The antibody Fv described here covers a largely apolar surface on an NlpC/P60 domain-containing protein from an unclassified Streptomyces, formed by a helix and neighbouring strands and loops. All structures and changes in binding are computed, not measured. Numbering is sequential along each chain.

Target: MGLPYVWGANGPSGFDCSGLTQWAYAQAGVGLPRTSQAQRYAGHRVPLSQARPGDLVAYRDDASHIAMYAGNGQVIHAPYPGAAVRYDPVGMMPVSSVTRV

Starting Fv: VH: EVQLVQSGPEVKKPGASIKVSCRASGYTFITYGITWVRQAPGQGLEWMGWIYSLLGKTNSAQKFQGRVTMTTDTSTSTAYMEVRSLRSDDTAVYYCARGRALFTRDDGMAYWGQGTLVTVSS VL: DIVMTQSPLSLPVTLGQPASISCRSSRGLLNSDGDINLNWFQQRPGQSPRRLIHNASNRASGVPDRFSGSGSRTDFTLKISRVEAEDVGVYYCMQNLRATWTFGQGTKVEIK

Computed backbone of the complex, before any changes:
Amino acid sequence: MGLPYVWGANGPSGFDCSGLTQWAYAQAGVGLPRTSQAQRYAGHRVPLSQARPGDLVAYRDDASHIAMYAGNGQVIHAPYPGAAVRYDPVGMMPVSSVTRV
Amino acid sequence: EVQLVQSGPEVKKPGASIKVSCRASGYTFITYGITWVRQAPGQGLEWMGWIYSLLGKTNSAQKFQGRVTMTTDTSTSTAYMEVRSLRSDDTAVYYCARGRALFTRDDGMAYWGQGTLVTVSS
Amino acid sequence: DIVMTQSPLSLPVTLGQPASISCRSSRGLLNSDGDINLNWFQQRPGQSPRRLIHNASNRASGVPDRFSGSGSRTDFTLKISRVEAEDVGVYYCMQNLRATWTFGQGTKVEIK
């Protein structure tokens, strides 16, 4: 059972991975940088084994994808621009870093 | 259907604490915040604070900072709000409401609990 | 904190007639996403509050079309085009711009 469709930041392609995380933290008054690459520096690094809900999980060496840890070995993310927001296993792709905002 | 069901009424003495529960159902709990609002007898609504359990973030009105703690238990979809060092002017009905959505455009507070009367008297 | 000021605080109304409630904020409520963070709530006697209007003018689901919201920047209005007996209660505006939220004082609507 996936999450409902999520309307994201202004853009021609709708909601992308870093746009989703940026939108979510903005609801709590926290500004994140626009790109997934910059978001991995928006806090401090933690080991994946110590991930907590809300932590940003960057994927691949170039941090080309980012998700939000949701607990129980899962992340919430926008898989690609225009896709529905969903849960996936945290290990769905190689994790490159975990950032605590 | 979305429902928020609160714990029952309580009578407390000054100096005690109260912890009000709010059990949510009918939606994915961690994708919304929870907001706490109180209303003293014959008075208006007073925002107390919100909690976003997914983000690990809370905020409260300045008058409550230091006395109010908001928490959640995601395994039971339950929010808690505790007021410490109760005074007689903390007598009020305490409401929870579903807050702003984290992943959609939903300004929140469309769904409210039934309210919990807390009476503080000596 | 953003101060929300309602007027009037007490509004006796005649059934079938229009009613209007004003709400003023101490600062603009438009955010960069284009949302106007102004909401209206109704609280009938003995009940929990009910959301009527969000985003200044968007009627919440199930709210009759006799309720409308309008306004911009700092000045906002809730209108009831034809007051019905069930509309008795207290009406609140509320801002939720970001970190701290605030309610207006409330406007008590009664049938005279």
């Amino acid at each position: 059972m996936g999450l409902p469709y999520v309307w994201g930041a202004n853009g021609p392609s709708g909601f992308d991975c870093s746009g989703l995380t940026q939108w979510a933290y903005a609801q709590a008054g926290v500004g994140l940088p626009r790109t997934s690459q910059a978001q991995r520096y928006a806090g401090h690094r933690v080991p994946l084994s110590q991930a907590r809900p809300g932590d940003l999980v960057a994927y691949r060496d170039d941090a080309s994808h980012i998700a939000m840890y949701a607990g129980n070995g899962q992340v919430i993310h926008a898989p690609y621009p225009g896709a529905a927001v969903r849960y996936d296993p945290v290990g769905m792709m190689p994790v490159s870093s975990v950032t605590r905002v | 259907e979305v429902q928020l069901v609160q714990s029952g009424p309580e009578v407390k003495k000054p100096g005690a604490s109260i912890k009000v529960s709010c059990r949510a159902s009918g939606y994915t709990f961690i994708t919304y915040g929870i907001t706490w609002v109180r209303q003293a007898p014959g008075q208006g609504l007073e925002w107390m604070g919100w909690i976003y359990s997914l983000l690990g973030k809370t905020n409260s009105a300045q008058k409550f900072q230091g006395r109010v703690t908001m928490t959640t238990d995601t395994s039971t979809s339950t929010a808690y709000m505790e007021v410490r060092s109760l005074r007689s002017d903390d007598t009020a009905v305490y409401y929870c409401a579903r807050g702003r959505a984290l992943f959609t455009r939903d300004d929140g507070m469309a769904y409210w609990g039934q309210g919990t009367l807390v009476t503080v008297s000596s | 904190d953003i101060v929300m000021t309602q007027s009037p605080l007490s509004l006796p109304v005649t059934l079938g007639q229009p009613a209007s409630i004003s709400c003023r904020s101490s600062r603009g409520l438009l955010n960069s996403d284009g949302d106007i963070n102004l909401n209206w709530f109704q609280q009938r006697p003995g009940q929990s509050p009910r959301r009527l209007i969000h985003n200044a003018s968007n009627r919440a689901s199930g709210v009759p079309d006799r309720f409308s919201g309008s306004g911009s920047r700092t000045d906002f209005t809730l209108k009831i085009s034809r007051v019905e007996a069930e509309d008795v209660g207290v009406y609140y505006c509320m801002q939720n711009l970001r970190a701290t939220w605030t309610f207006g004082q409330g406007t008590k609507v009664e049938i005279k």

Initially, heavy-chain CDR2 and CDR3 gather around the target helix from Leu20 to Ala28. Each mutant is made from, and compared with, the best design so far, called the reference.

One would expect heavy-chain F103L with R105F to bind more tightly than the starting Fv. In CDR3, Leu103 keeps the phenylalanine's contacts with target Leu20 and Ile76, exchanging Val6 and Ala24 for Met1. Heavy-chain Phe105 retains target Trp23 and trades Trp7 for Pro12. An uncharged ring plausibly suits these apolar partners better than arginine, although neither edit is tested alone. This mutant becomes the reference.

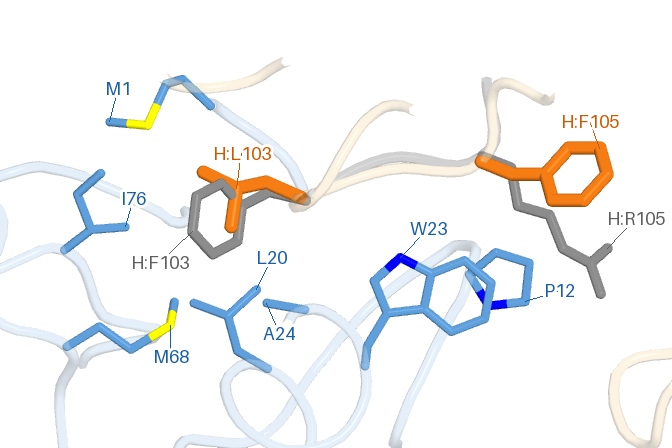
Heavy-chain F103L and R105F near target Pro12, Leu20, Trp23 and Ile76, with old side chains gray, new ones orange and target residues blue. Each close-up shows one of several predicted models, with close polar atoms joined by dashes; a bond that most other predictions lack is treated as absent in the text.

Heavy-chain R100P with L102Q gives a large predicted loss in affinity. Both original side chains lie against target Gln27, and the leucine also meets Ala24. The mutant cannot be placed reliably, but proline may distort CDR3 while glutamine brings a polar group to an apolar contact.

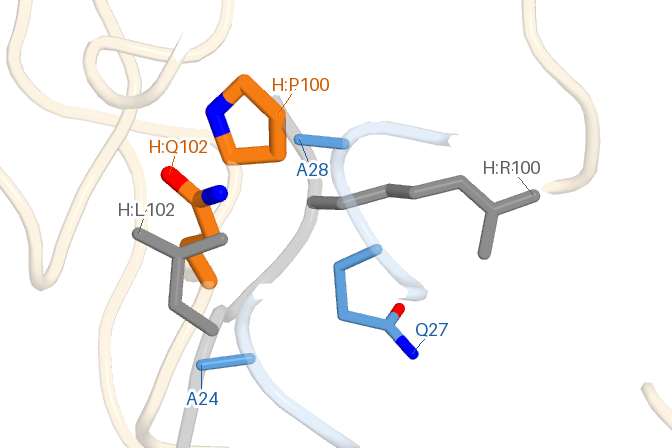
Heavy-chain R100P and L102Q near target Ala24, Gln27 and Ala28.

For heavy-chain A101L with F105V, modelled binding is severely impaired. The alanine only grazes target Trp23 and Gln27, and may have little room to grow. Valine probably cannot span target Pro12 and Trp23 as phenylalanine does, though the new contacts are unresolved.

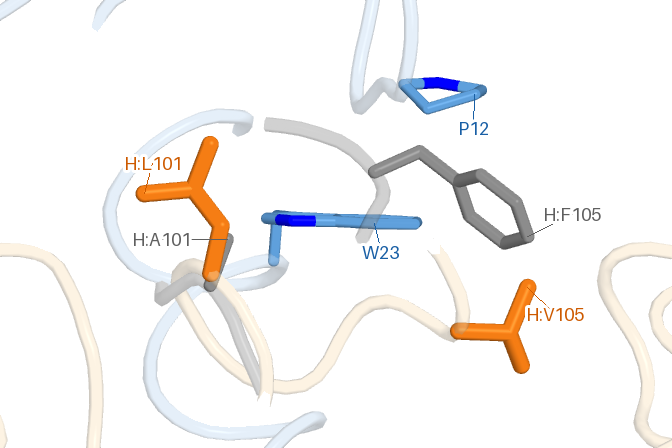
Heavy-chain A101L and F105V, overlaid on the reference pose, near target Pro12 and Trp23.

Heavy-chain W50F with light-chain D33E amounts to a major downgrade in predicted binding. The tryptophan in heavy-chain CDR2 covers target Ala28, and the aspartate in light-chain CDR1 rests on target Trp23. No dependable pose emerges despite the conserved chemistry, suggesting that size matters at one or both sites.

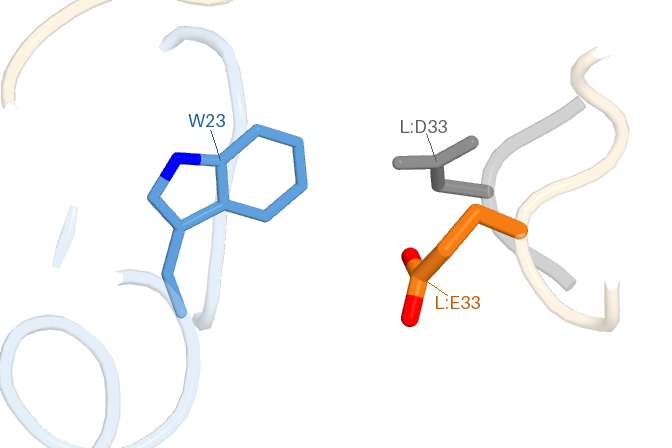
Light-chain D33E, overlaid on the reference pose, beside target Trp23.

On this prediction, heavy-chain A101N with L102Y would make binding much weaker. The original pair sits along target Trp23, Ala24 and Gln27, with leucine supplying most of the packing. Two larger, more polar residues may crowd the helix, but their placement is uncertain.

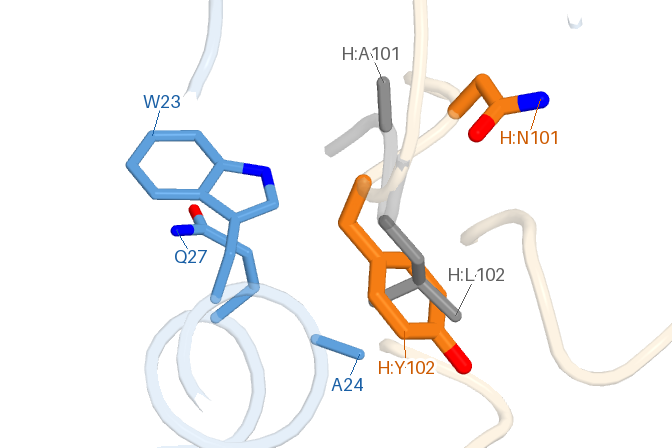
Heavy-chain A101N and L102Y near target Trp23, Ala24 and Gln27.

The complex carrying heavy-chain K57W and F105L is computed to be far less tight than the reference. Its geometry is unclear, but tryptophan removes the lysine that hydrogen-bonds to the backbone of target Val101, and leucine offers no aromatic face to target Pro12 and Trp23. Either loss could matter.

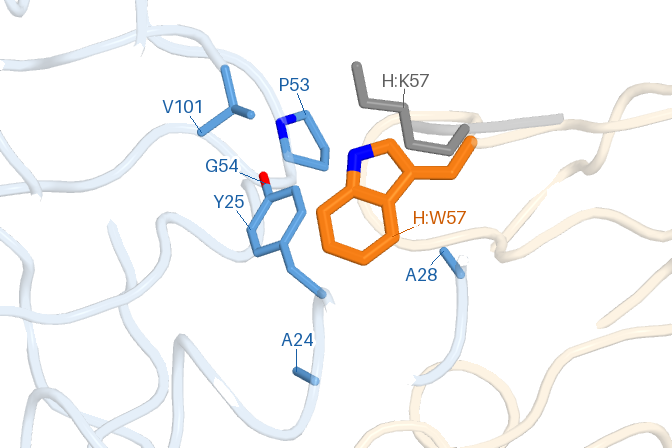
Heavy-chain K57W, overlaid on the reference pose, near target Tyr25, Pro53 and Val101.

One would expect heavy-chain T31M with L103V to bind far more weakly. The CDR1 threonine only brushes target Met1, whereas the leucine engages Met1, Leu20 and Ile76. Valine may be too short for this hydrophobic patch, although there is no trustworthy structure to confirm it.

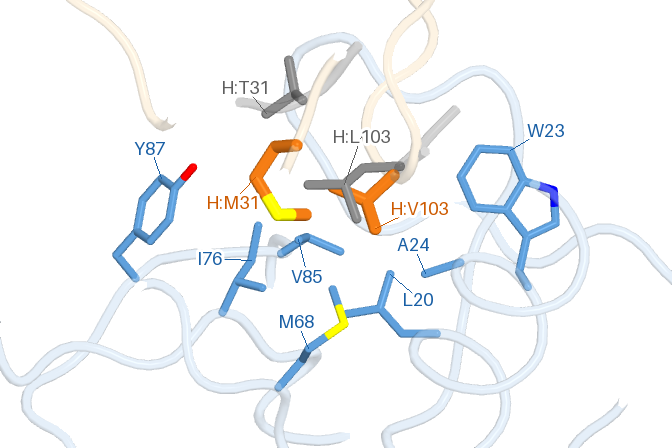
Heavy-chain T31M and L103V near target Leu20, Ile76 and Tyr87.

Heavy-chain T28F with Y52L brings a steep fall in computed affinity. The threonine scarcely reaches target Tyr87, while the tyrosine lies over target Ala28. With the mutant's position undetermined, added bulk at the rim and lost aromatic cover on the helix are both possible causes.

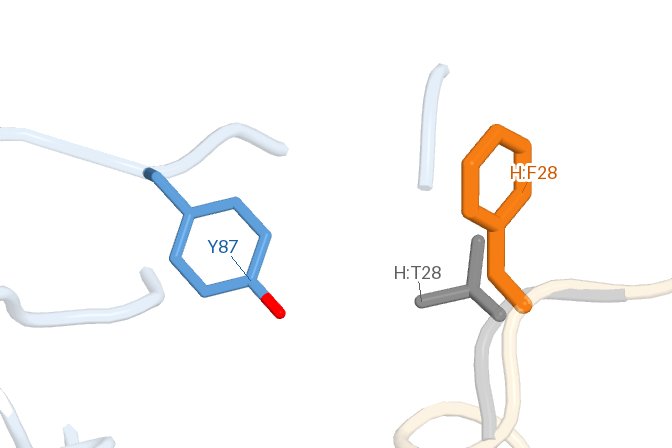
Heavy-chain T28F, overlaid on the reference pose, beside target Tyr87.

With heavy-chain L54A and L55Y, predicted binding is greatly impaired. Heavy-chain Leu54 contacts target Ala70 and Ile76 and shares a backbone hydrogen bond with target Gly54; the adjacent leucine meets target Ala24 and Tyr25. Alanine could leave a gap and tyrosine could overfill its site, but neither can be located with confidence.

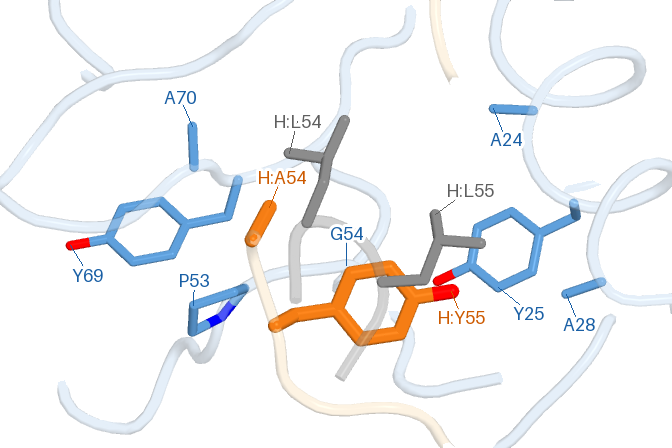
Heavy-chain L54A and L55Y, overlaid on the reference pose, near target Ala24, Tyr25, Gly54 and Ala70.

Heavy-chain I30V with L55A represents a sharp downgrade in modelled binding. The isoleucine leans on target Tyr87 and the leucine on target Ala24 and Tyr25. Both edits trim hydrophobic surface, which may explain why no convincing complex is found.

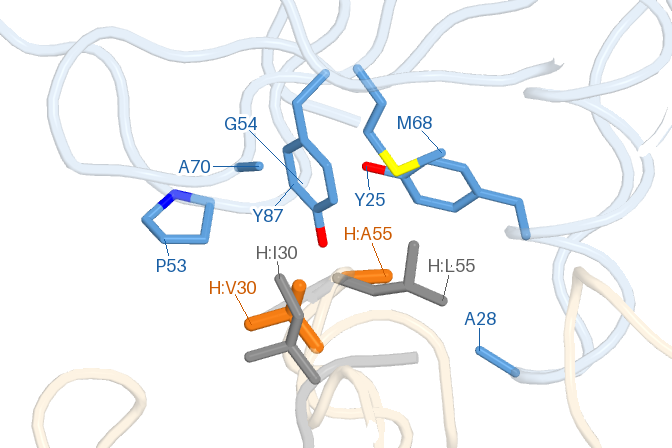
Heavy-chain I30V and L55A near target Tyr25, Ala28 and Tyr87.

Heavy-chain L54I with R100Y is predicted to make binding much weaker. Isoleucine branches closer to the backbone than leucine and may fit poorly against target Ala70 and Ile76, while a rigid tyrosine replaces the flexible arginine beside target Gln27. The resulting contacts cannot be assigned.

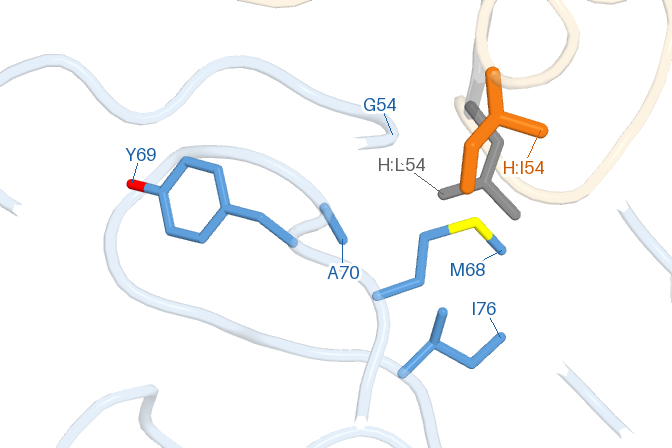
Heavy-chain L54I near target Gly54, Ala70 and Ile76.

The mutant bearing heavy-chain T28Y and A101L is modelled to hold the target far less tightly. Both original residues make only glancing contact, threonine with target Tyr87 and alanine with target Trp23 and Gln27. The new pose is unreliable. Every enlargement tried at either position accompanies a loss, consistent with limited space, though none is isolated.

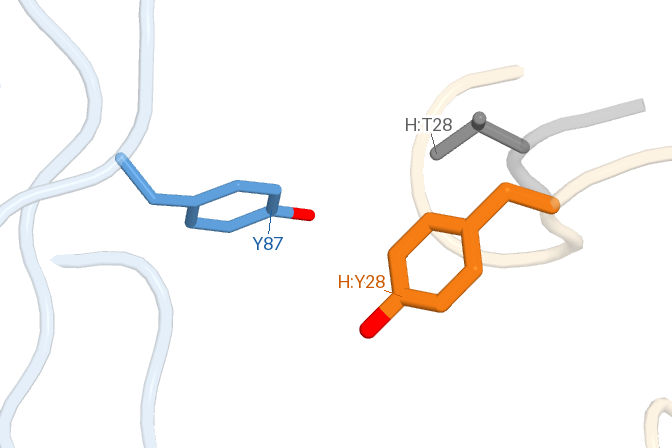
Heavy-chain T28Y, overlaid on the reference pose, beside target Tyr87.

One would expect heavy-chain G56A with light-chain A99G to bind more tightly. Heavy-chain position 56 skims target Pro53 both before and after, and light-chain position 99 loses its faint contact with target Ala28. However, neighbouring light-chain Arg98 now hydrogen-bonds to target Gln27 and packs against Gln27 and Gly29. The benefit may therefore be indirect, with glycine letting light-chain CDR3 adjust or alanine steadying heavy-chain CDR2. Both edits are carried into the new reference.

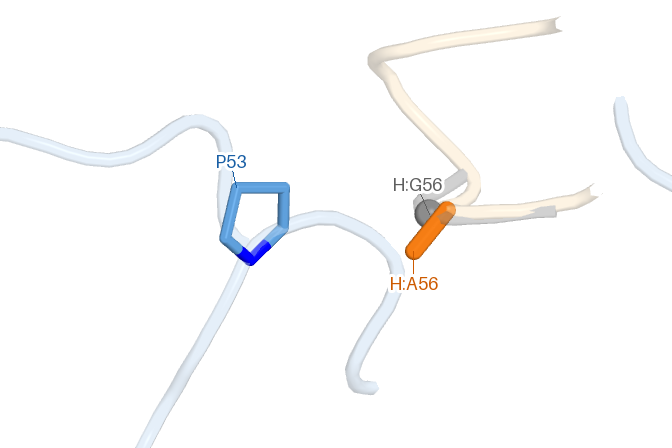
Heavy-chain G56A beside target Pro53.

Heavy-chain Y52I with T104S shows a large loss in predicted affinity. Serine preserves the threonine's backbone hydrogen bond to target Trp23. Isoleucine still meets target Ala28, but lacks the tyrosine's packing against Gln27 and its hydrogen bond to that residue's backbone. Light-chain Arg98 also releases target Gln27, and heavy-chain Leu102 leaves target Ala24. These changes suggest, without proving, that losing the tyrosine is the greater cost.

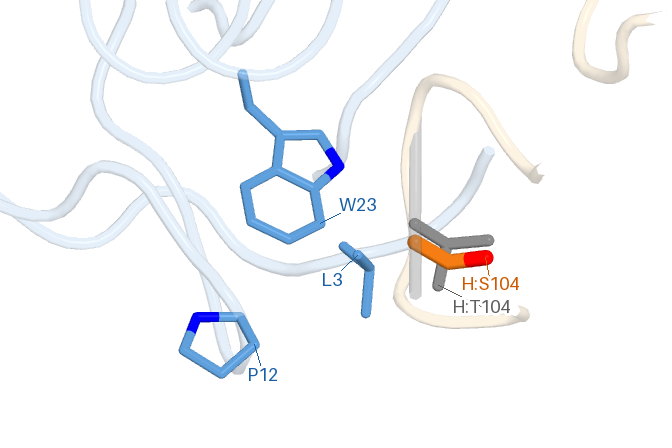
Heavy-chain T104S near target Leu3, Pro12 and Trp23.

For heavy-chain L55M with F105Y, computed binding is badly impaired. Methionine keeps target Tyr25 but loses Ala24, while tyrosine retains target Pro12 and Trp23. Elsewhere, heavy-chain Leu54 shifts from target Ile76 to Met68, and heavy-chain Leu102 and Leu103 lose target Ala24 and Met1, respectively. Modest edits thus appear to loosen packing across two loops.

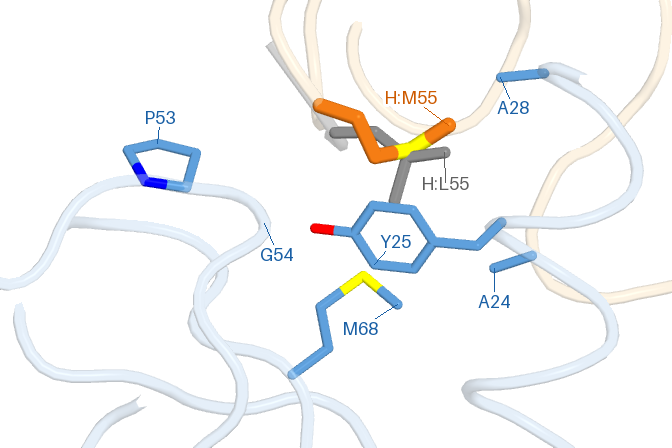
Heavy-chain L55M near target Ala24, Tyr25 and Met68.

Heavy-chain L54M with L103K is a severe downgrade in expected binding. Both leucines converge on target Ile76, the first also touching Ala70 and the second Met1 and Leu20. No firm arrangement is obtained, but burying a lysine charge here is probably costly, and methionine may not reproduce leucine's branched fit.

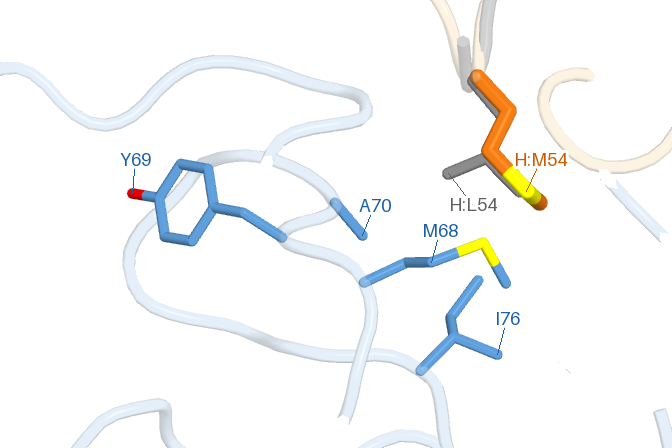
Heavy-chain L54M, overlaid on the reference pose, near target Met68, Ala70 and Ile76.

By prediction, heavy-chain T31L with W50I would make binding far weaker. Leucine keeps the threonine's contact with target Met1, but isoleucine fails to hold target Ala28 as tryptophan does. The backbone hydrogen bond to target Trp23 moves from heavy-chain Thr104 to Leu102, heavy-chain Leu103 loses target Met1, and light-chain Arg98 loses its hydrogen bond to target Gln27. The large indole may help position the surrounding loops.

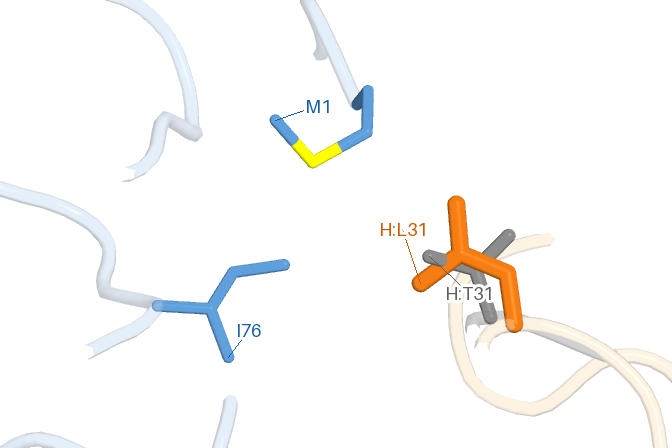
Heavy-chain T31L near target Met1 and Ile76.

The best design combines heavy-chain G56A, F103L and R105F with light-chain A99G. It has a confidently modelled interface and is predicted to bind far better than the starting Fv.

Final Fv: VH: EVQLVQSGPEVKKPGASIKVSCRASGYTFITYGITWVRQAPGQGLEWMGWIYSLLAKTNSAQKFQGRVTMTTDTSTSTAYMEVRSLRSDDTAVYYCARGRALLTFDDGMAYWGQGTLVTVSS VL: DIVMTQSPLSLPVTLGQPASISCRSSRGLLNSDGDINLNWFQQRPGQSPRRLIHNASNRASGVPDRFSGSGSRTDFTLKISRVEAEDVGVYYCMQNLRGTWTFGQGTKVEIK

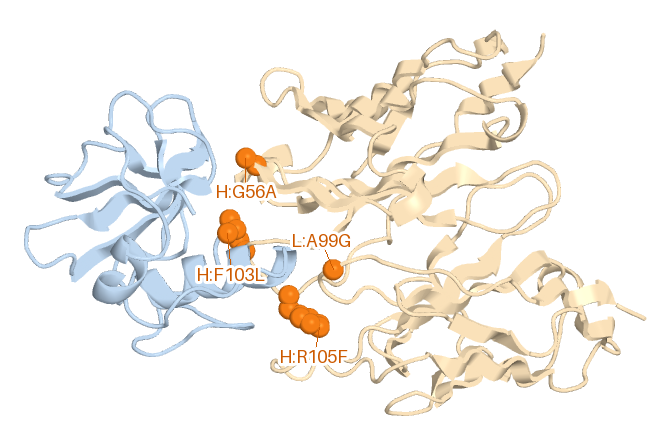
The final complex, with the target pale blue, the binder pale orange and side chains that differ from the start as orange spheres.

The predictions favor a closely fitted hydrophobic surface around the target helix. Heavy-chain leucines supply much of it: positions 54 and 103 around target Ile76, and positions 55 and 102 around target Ala24. Aromatic residues complete it, with heavy-chain Trp50 and Tyr52 over target Ala28 and heavy-chain Phe105 against target Pro12 and Trp23. The favored design also hydrogen-bonds to target Gln27 through heavy-chain Tyr52 and light-chain Arg98, to target Val101 through heavy-chain Lys57, and to target Trp23 through the backbone of heavy-chain Thr104.

Because all edits are paired, preferences at single positions remain inferences. With that caveat, the predictions favor small residues at heavy-chain positions 28, 56 and 101 and light-chain position 99. They argue against shrinking the three aromatics, reshaping the four leucines, or bringing charged or polar groups into the leucine contacts.